Researcher: The target is a YceI family protein from Acidimicrobiales, and the binder is a 66-residue minibinder.

Target sequence: MTTHVKHQVNDLWTGTWRLDPAQTTITVTAKKLGFFTVPATLAVSSGTIEIDADHEVVSVEVVADANSYTSANPKRNDHIRSADFLDADNHPQLTFRAGSVTGTAKGYHTDGSVTVKGQTFPLELDINNVEAGPRNGSFQATAIIDRNAIGVDKLPSFIIGRDLHLTVNATVELVDV

Starting binder: LEGLEVEFPEKDQEIVQRYDTEQDEEVYNLYKSYLAKGYSMEEIKEKMTEYAKRVLAAVREAIRNR

Backbone model:
Amino acid sequence: MTTHVKHQVNDLWTGTWRLDPAQTTITVTAKKLGFFTVPATLAVSSGTIEIDADHEVVSVEVVADANSYTSANPKRNDHIRSADFLDADNHPQLTFRAGSVTGTAKGYHTDGSVTVKGQTFPLELDINNVEAGPRNGSFQATAIIDRNAIGVDKLPSFIIGRDLHLTVNATVELVDV
Amino acid sequence: LEGLEVEFPEKDQEIVQRYDTEQDEEVYNLYKSYLAKGYSMEEIKEKMTEYAKRVLAAVREAIRNR
Repeated sequence: MTTHVKHQVNDLWTGTWRLDPAQTTITVTAKKLGFFTVPATLAVSSGTIEIDADHEVVSVEVVADANSYTSANPKRNDHIRSADFLDADNHPQLTFRAGSVTGTAKGYHTDGSVTVKGQTFPLELDINNVEAGPRNGSFQATAIIDRNAIGVDKLPSFIIGRDLHLTVNATVELVDV
Repeated sequence: LEGLEVEFPEKDQEIVQRYDTEQDEEVYNLYKSYLAKGYSMEEIKEKMTEYAKRVLAAVREAIRNR
């Protein structure tokens, strides 16, 4: 049984939960030259969360489409998809995996991993704003990612800041079996 | 970059975003050009800092003249 920090008693419901790609957003934000804030989005291809009979998260897998990177600048989109950055033609999937979550004062925390360009790196997410019903739910996940640590390091930090700010606003639904 | 970390209010963001878009390819091309010329990373940082100062000044002037 996993230990939870509770504000209010809201049990996670047993079952297989699927992210709704149309209602789930992934936003990544970086700084450029210290003063430009550069937001971009990635589309979810699929996502699954398994919650066991003891109401514990036992599996998380989320796949995003590297070719879906979209910012306000089409030329930037081409550069980010290229071999210098995401190499999306050869590595079209960005995959997050985790095997558990831990309760916190504000929600949950997970020590997972992300696979970028075929290489797997640790990625910790803070999960908050959890609304969990018996068949529907939503949550927000956030992280600060050192882009050098995940091999997205072509440009120096004085051009593009080291920290990438990840925000996921997720909608999930219980899968009927 | 030291001295260049500036936050702009929402009312100015249309102008700021135009400059971000217009200068994006130039930033990348300048960096590649400096690498090709053999400058050290310290020299490139100095050059890109001066470039960034000019861009920031242009953004501020555009906001002032709106």

Where do they meet?

Modeller: The structures and binding changes here are all computed by a model, not measured. The target offers a greasy surface made of L33, F35, F36, L155, P156, F158 and I159, along with the basic residues K31, K32, K75 and R76. The binder's first helix brings D20, D24 and E25 to the basic side, while its second helix and opening loop lie mostly against the greasy part.

Researcher: What happens with T21N and M48F in the binder?

Modeller: Predicted affinity is essentially unchanged, so the starting design remains the current lead. T21 rests against target N73, whereas N21 makes a backbone hydrogen bond with it. F48 keeps methionine's contacts with target F158 and I159 and also reaches L33, to no net benefit.

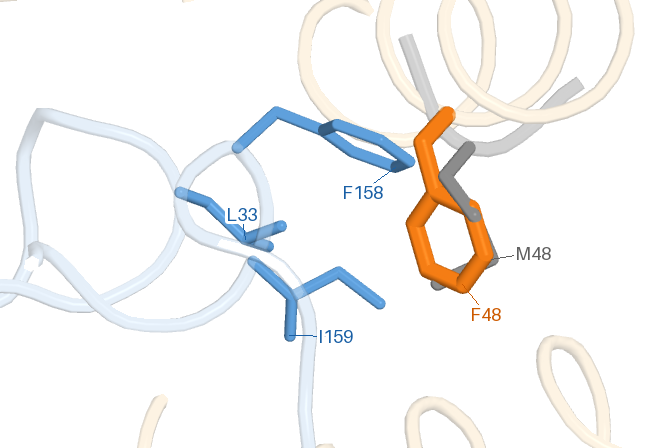
M48F beside target L33, F158 and I159, with the old side chain gray, the new one orange and target residues blue. Throughout, dashed lines are the polar contacts of just the one model drawn; the description keeps to bonds found in a majority of the models.

Researcher: And L4Q with Y19D?

Modeller: This variant has lower predicted affinity. Binder L4 only grazes the target, as does Q4, but Y19 lies against target F36 and D19 finds no lasting partner. Binder F8 also leaves target F35. Losing cover on these aromatic rings is a plausible cause.

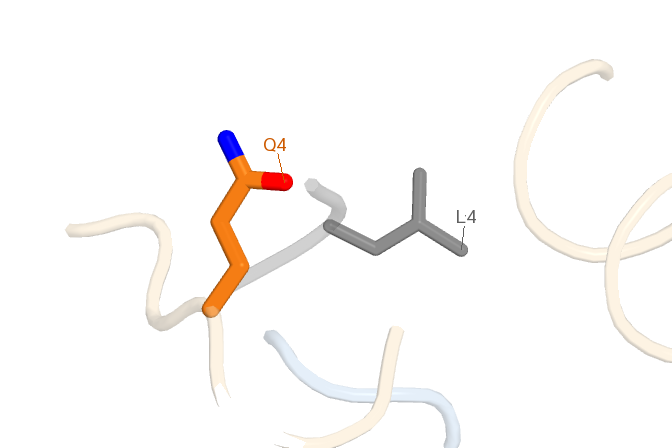
L4Q, with the old binder laid onto the new pose and no target residue close enough to draw.

Researcher: How about E5L and Y31W?

Modeller: Predicted affinity is lower. L5 settles against target G34, which E5 only brushes, and W31 meets target L155, P156 and I159 just as tyrosine does. The contacts don't explain the drop.

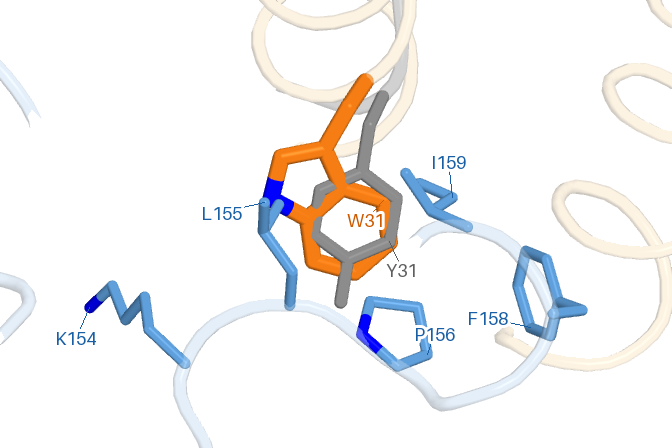
Y31W with target K154, L155, P156, F158 and I159.

Researcher: What does L1M do alongside T21N?

Modeller: The pair gives higher predicted affinity and becomes the current lead. M1, in the opening loop, keeps leucine's contact with target F158 but gives up L33, and N21 again makes its backbone hydrogen bond with target N73. T21N brings no gain when paired with M48F, so the credit is uncertain.

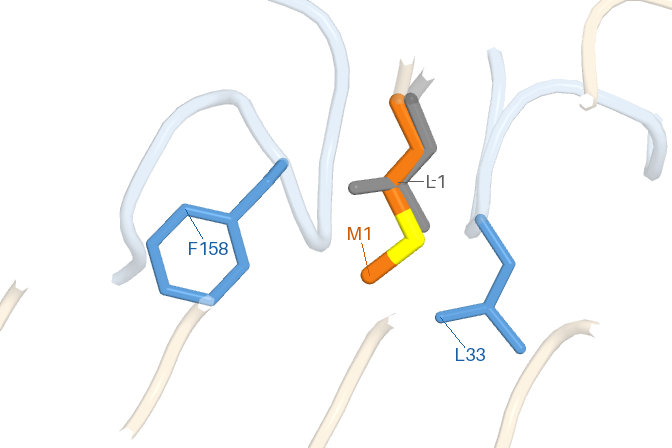
L1M near target L33 and F158.

Researcher: From there, E25D and L56K?

Modeller: Predicted affinity holds steady, and neither is kept. The shorter D25 preserves the salt bridge to target K75. K56 touches target F35 as leucine does, probably through its hydrocarbon stem. The binder's loop trades contacts: L4 gains target T29, K31 and H165, while M1 leaves F158 and E7 loses its salt bridge to K31.

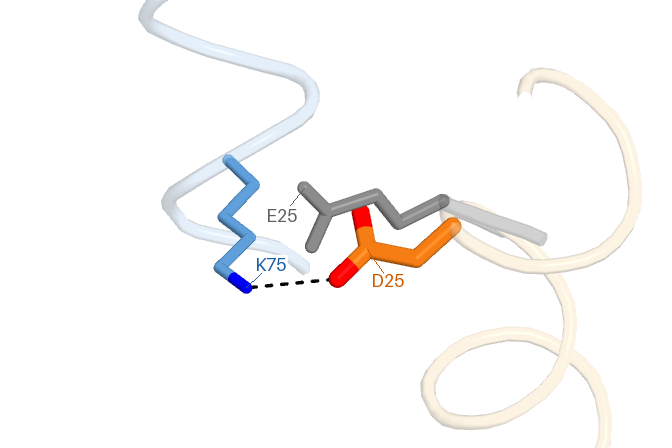
E25D next to target K75.

Researcher: What about Q23M with K45E?

Modeller: The current lead stays, as predicted affinity is about level. M23 loses glutamine's contact with target F36, and binder E7 parts from target K31. E45 still leans on target F158 despite the reversed charge, suggesting that the stem matters more than the tip there.

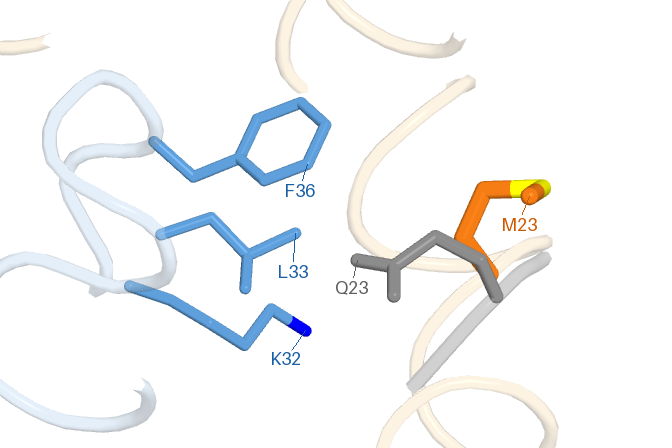
Q23M with target K32, L33 and F36.

Researcher: Suppose we take M41A and L56D.

Modeller: Predicted affinity is much lower. In the second helix, M41 covers target P156 and F158, which alanine is too short to do. D56 still touches target F35, but puts a negative charge close to an aromatic ring with little hydrocarbon to offer. Either could be costly.

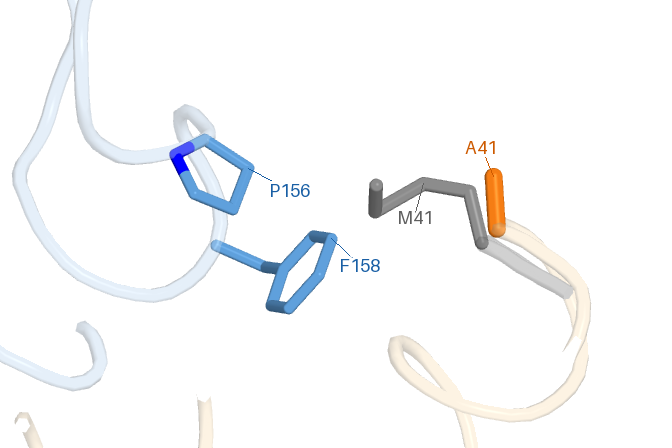
M41A beside target P156 and F158.

Researcher: And N21I together with L56K?

Modeller: Here predicted affinity is higher, making this the current lead. I21 exchanges asparagine's hydrogen bond for nonpolar contact with target A72 and N73. K56 stays against target F35, and the loop makes the same trade as in the earlier L56K variant. That one is neutral, which points toward I21, although it also carries E25D.

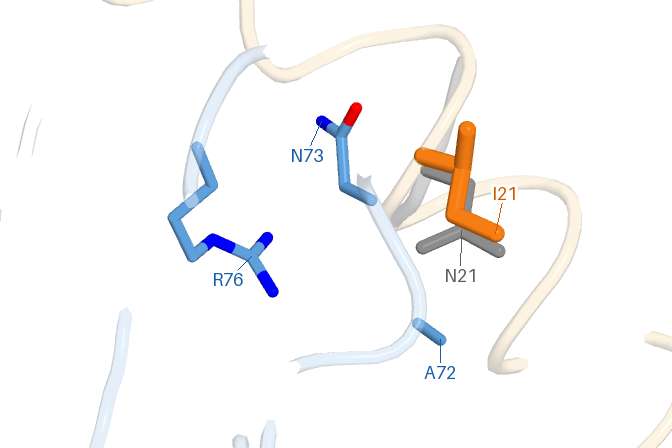
N21I with target A72, N73 and R76.

Researcher: How do K45V and V59H fare?

Modeller: They give far lower predicted affinity, and no trustworthy bound arrangement emerges. In the current lead, K45 touches target F158 and V59 touches F36. Valine is a poor helix former and histidine is bulky and polar for a greasy spot, but without reliable contacts those reasons are guesses.

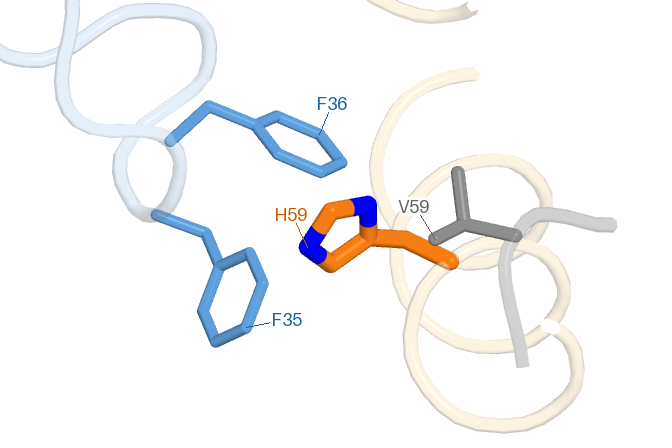
V59H with target F35 and F36.

Researcher: What of Q17I and V27F?

Modeller: Predicted affinity comes out lower. I17 has only a faint version of glutamine's contact with target A72. V27 touches target L33, while F27 spreads to K32, L155 and I159 too. The ring may crowd the middle of the interface, so wider contact need not mean a better fit.

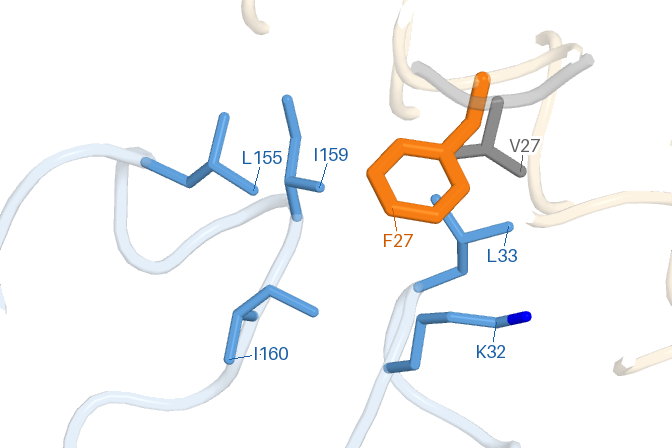
V27F among target K32, L33, L155, I159 and I160.

Researcher: Then D20K with A52Q?

Modeller: The variant is much lower in predicted affinity. D20 forms salt bridges with target K32 and R76. K20 loses both and brings like charge near them, though it hydrogen bonds to the backbone of target T37. Q52 bonds to the backbone of target L33, but sets a larger, polar group where alanine nestles. The charge reversal is a likely contributor.

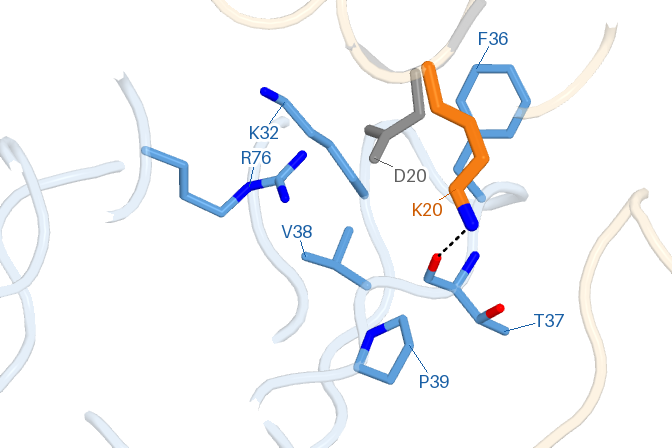
D20K with target K32, F36, T37, V38, P39 and R76.

Researcher: What comes of Q23T and V27I?

Modeller: Higher predicted affinity, and both pass into the current lead. Q23 has no persistent partner at this stage, whereas T23 hydrogen bonds to target K32. I27 extends valine's contact with target L33 to K32 and I159, perhaps filling the space without a ring's bulk. Their shares can't be separated.

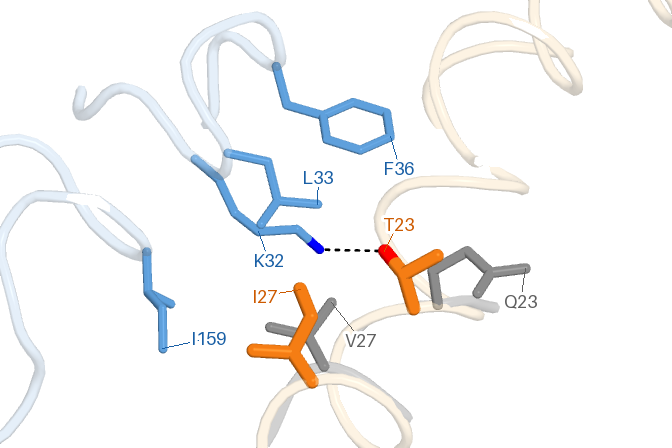
V27I and Q23T with target K32, L33, F36 and I159.

Researcher: And E7R plus A52G?

Modeller: Predicted affinity moves lower. E7 only skims target F35, and R7 holds on to nothing. G52 loses most of alanine's contact with target L33, and glycine may also loosen the helix. Binder E5 loses a backbone hydrogen bond to target K31.

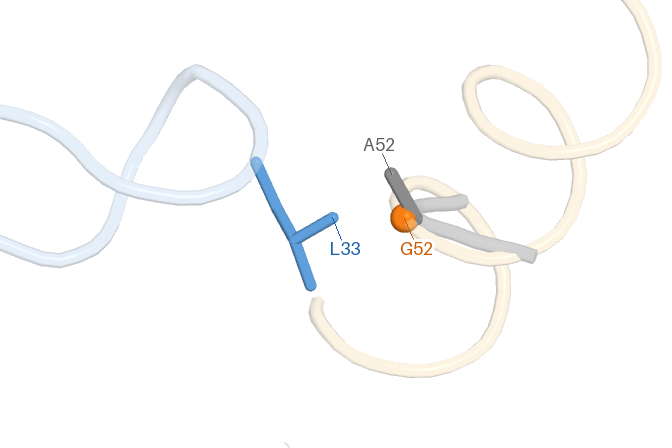
A52G beside target L33.

Researcher: How do I21V and K45M compare?

Modeller: They leave predicted affinity about the same and are not carried forward. V21 meets target A72 and N73 as isoleucine does, and M45 takes over lysine's contact with target F158. Both seem to preserve the nonpolar surface needed.

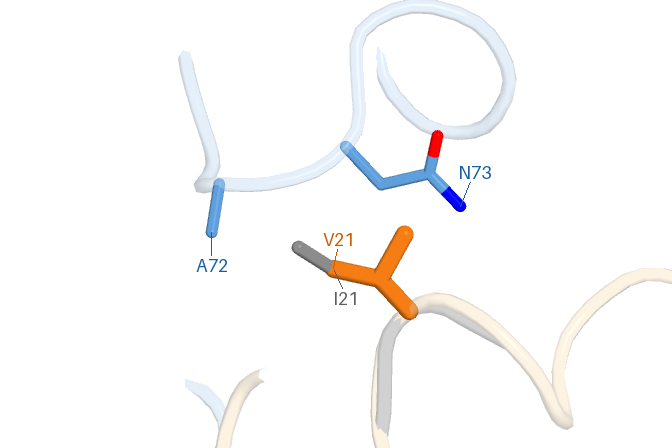
I21V beside target A72 and N73.

Researcher: What about F8S and D24Y?

Modeller: Far lower affinity is predicted. S8 gives up phenylalanine's contact with target F35. Y24 lies against target K75, R76 and H79 and hydrogen bonds to H79, but forfeits aspartate's salt bridges to K32 and R76 and its hydrogen bond to N73. The new contacts apparently cannot repay these combined losses.

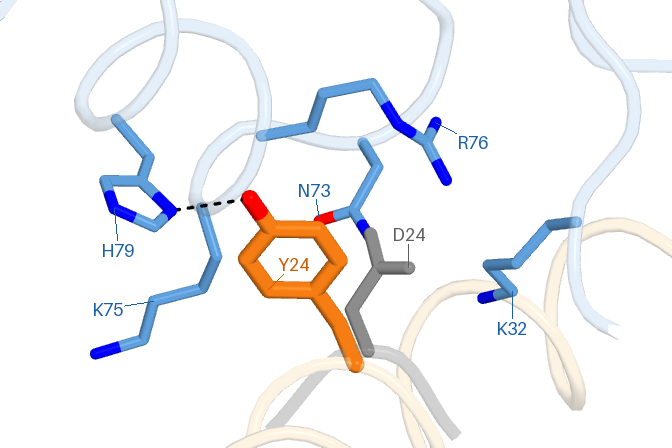
D24Y with target K32, N73, K75, R76 and H79.

Researcher: And Y51W with K56R?

Modeller: Predicted affinity shows no real change, so the current lead stands. W51 replaces tyrosine against target L33, and R56 replaces lysine against F35. Each keeps the old chemistry, aromatic or long and basic, which may explain the tolerance.

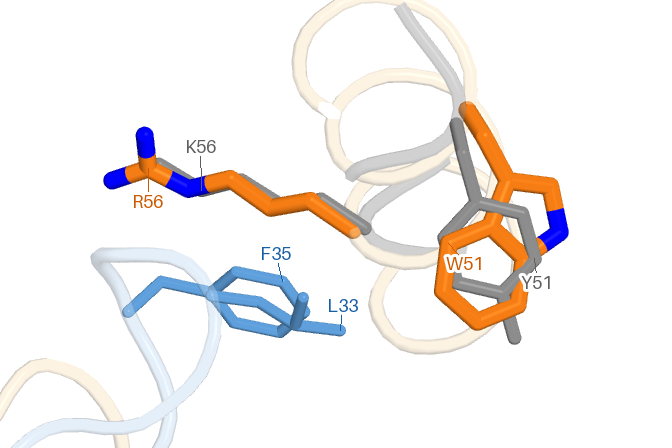
Y51W and K56R with target L33 and F35.

Researcher: What happens with I27L and V59F?

Modeller: Predicted affinity ends up much lower. L27 has isoleucine's partners, target K32, L33 and I159, and F59 touches target F36 as valine does. However, binder L4 and E5 lose contacts with the target's strands. Altered shape or bulk may disturb the fit, but the contacts don't show which mutation is responsible.

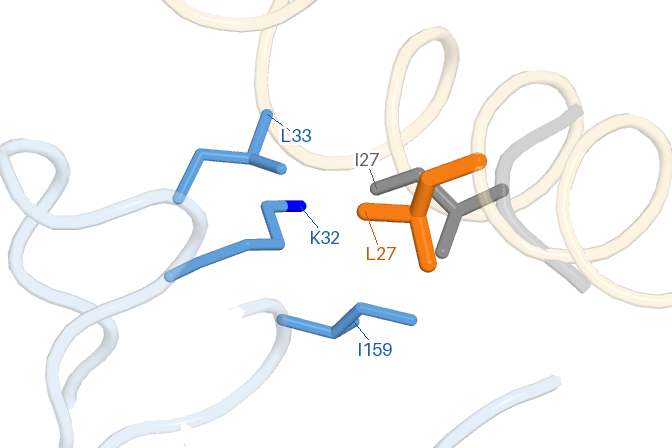
I27L with target K32, L33 and I159.

Researcher: And L4F with A52D?

Modeller: That pair has far lower predicted affinity. F4 keeps leucine's contact with target T29 but loses H165. D52 presses a charge against greasy target L33 where alanine sat, and neighboring binder V55 loses target F35. Burying that carboxylate is probably unfavorable.

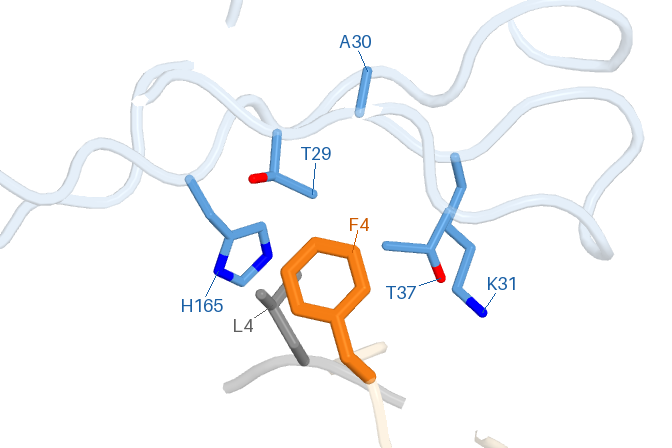
L4F with target T29, A30, K31, T37 and H165.

Researcher: Which design is best overall?

Modeller: The one carrying L1M, T21I, Q23T, V27I and L56K. Its predicted affinity is much higher than the starting design's, and its modelled interface is confident.

Final binder: MEGLEVEFPEKDQEIVQRYDIETDEEIYNLYKSYLAKGYSMEEIKEKMTEYAKRVKAAVREAIRNR

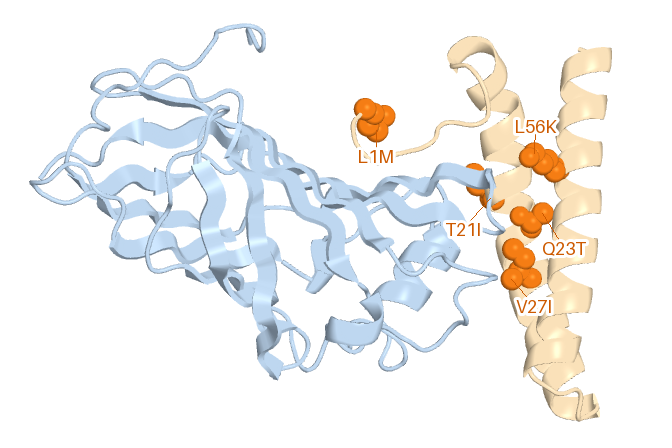
The final complex, with the target pale blue, the binder pale orange and side chains that differ from the start as orange spheres.

Researcher: So what does this target want from a binder?

Modeller: With the caution that the mutations come in pairs, the predictions favor acidic residues facing its basic patch: binder D20 and D24 for target K32 and R76, and either acid at 25 for K75. Nearby, they favor threonine at 23 to hydrogen bond with K32, and isoleucine or valine at 21 against A72 and N73.

They also favor well-fitted nonpolar cover. Binder F8, Y19, V55 and V59 serve target F35 and F36. Binder I27, A52 and an aromatic residue at 51 serve L33, while Y31, M41, I44 and M48 cover the loop around P156, F158 and I159. At 45 and 56, a side chain with a flexible hydrocarbon stem appears sufficient, even with a charged tip.

The predictions argue against removing the acids at 20 and 24, shrinking 8, 19 or 41, putting rings at 27 or 59, or replacing A52 with glycine or a polar residue.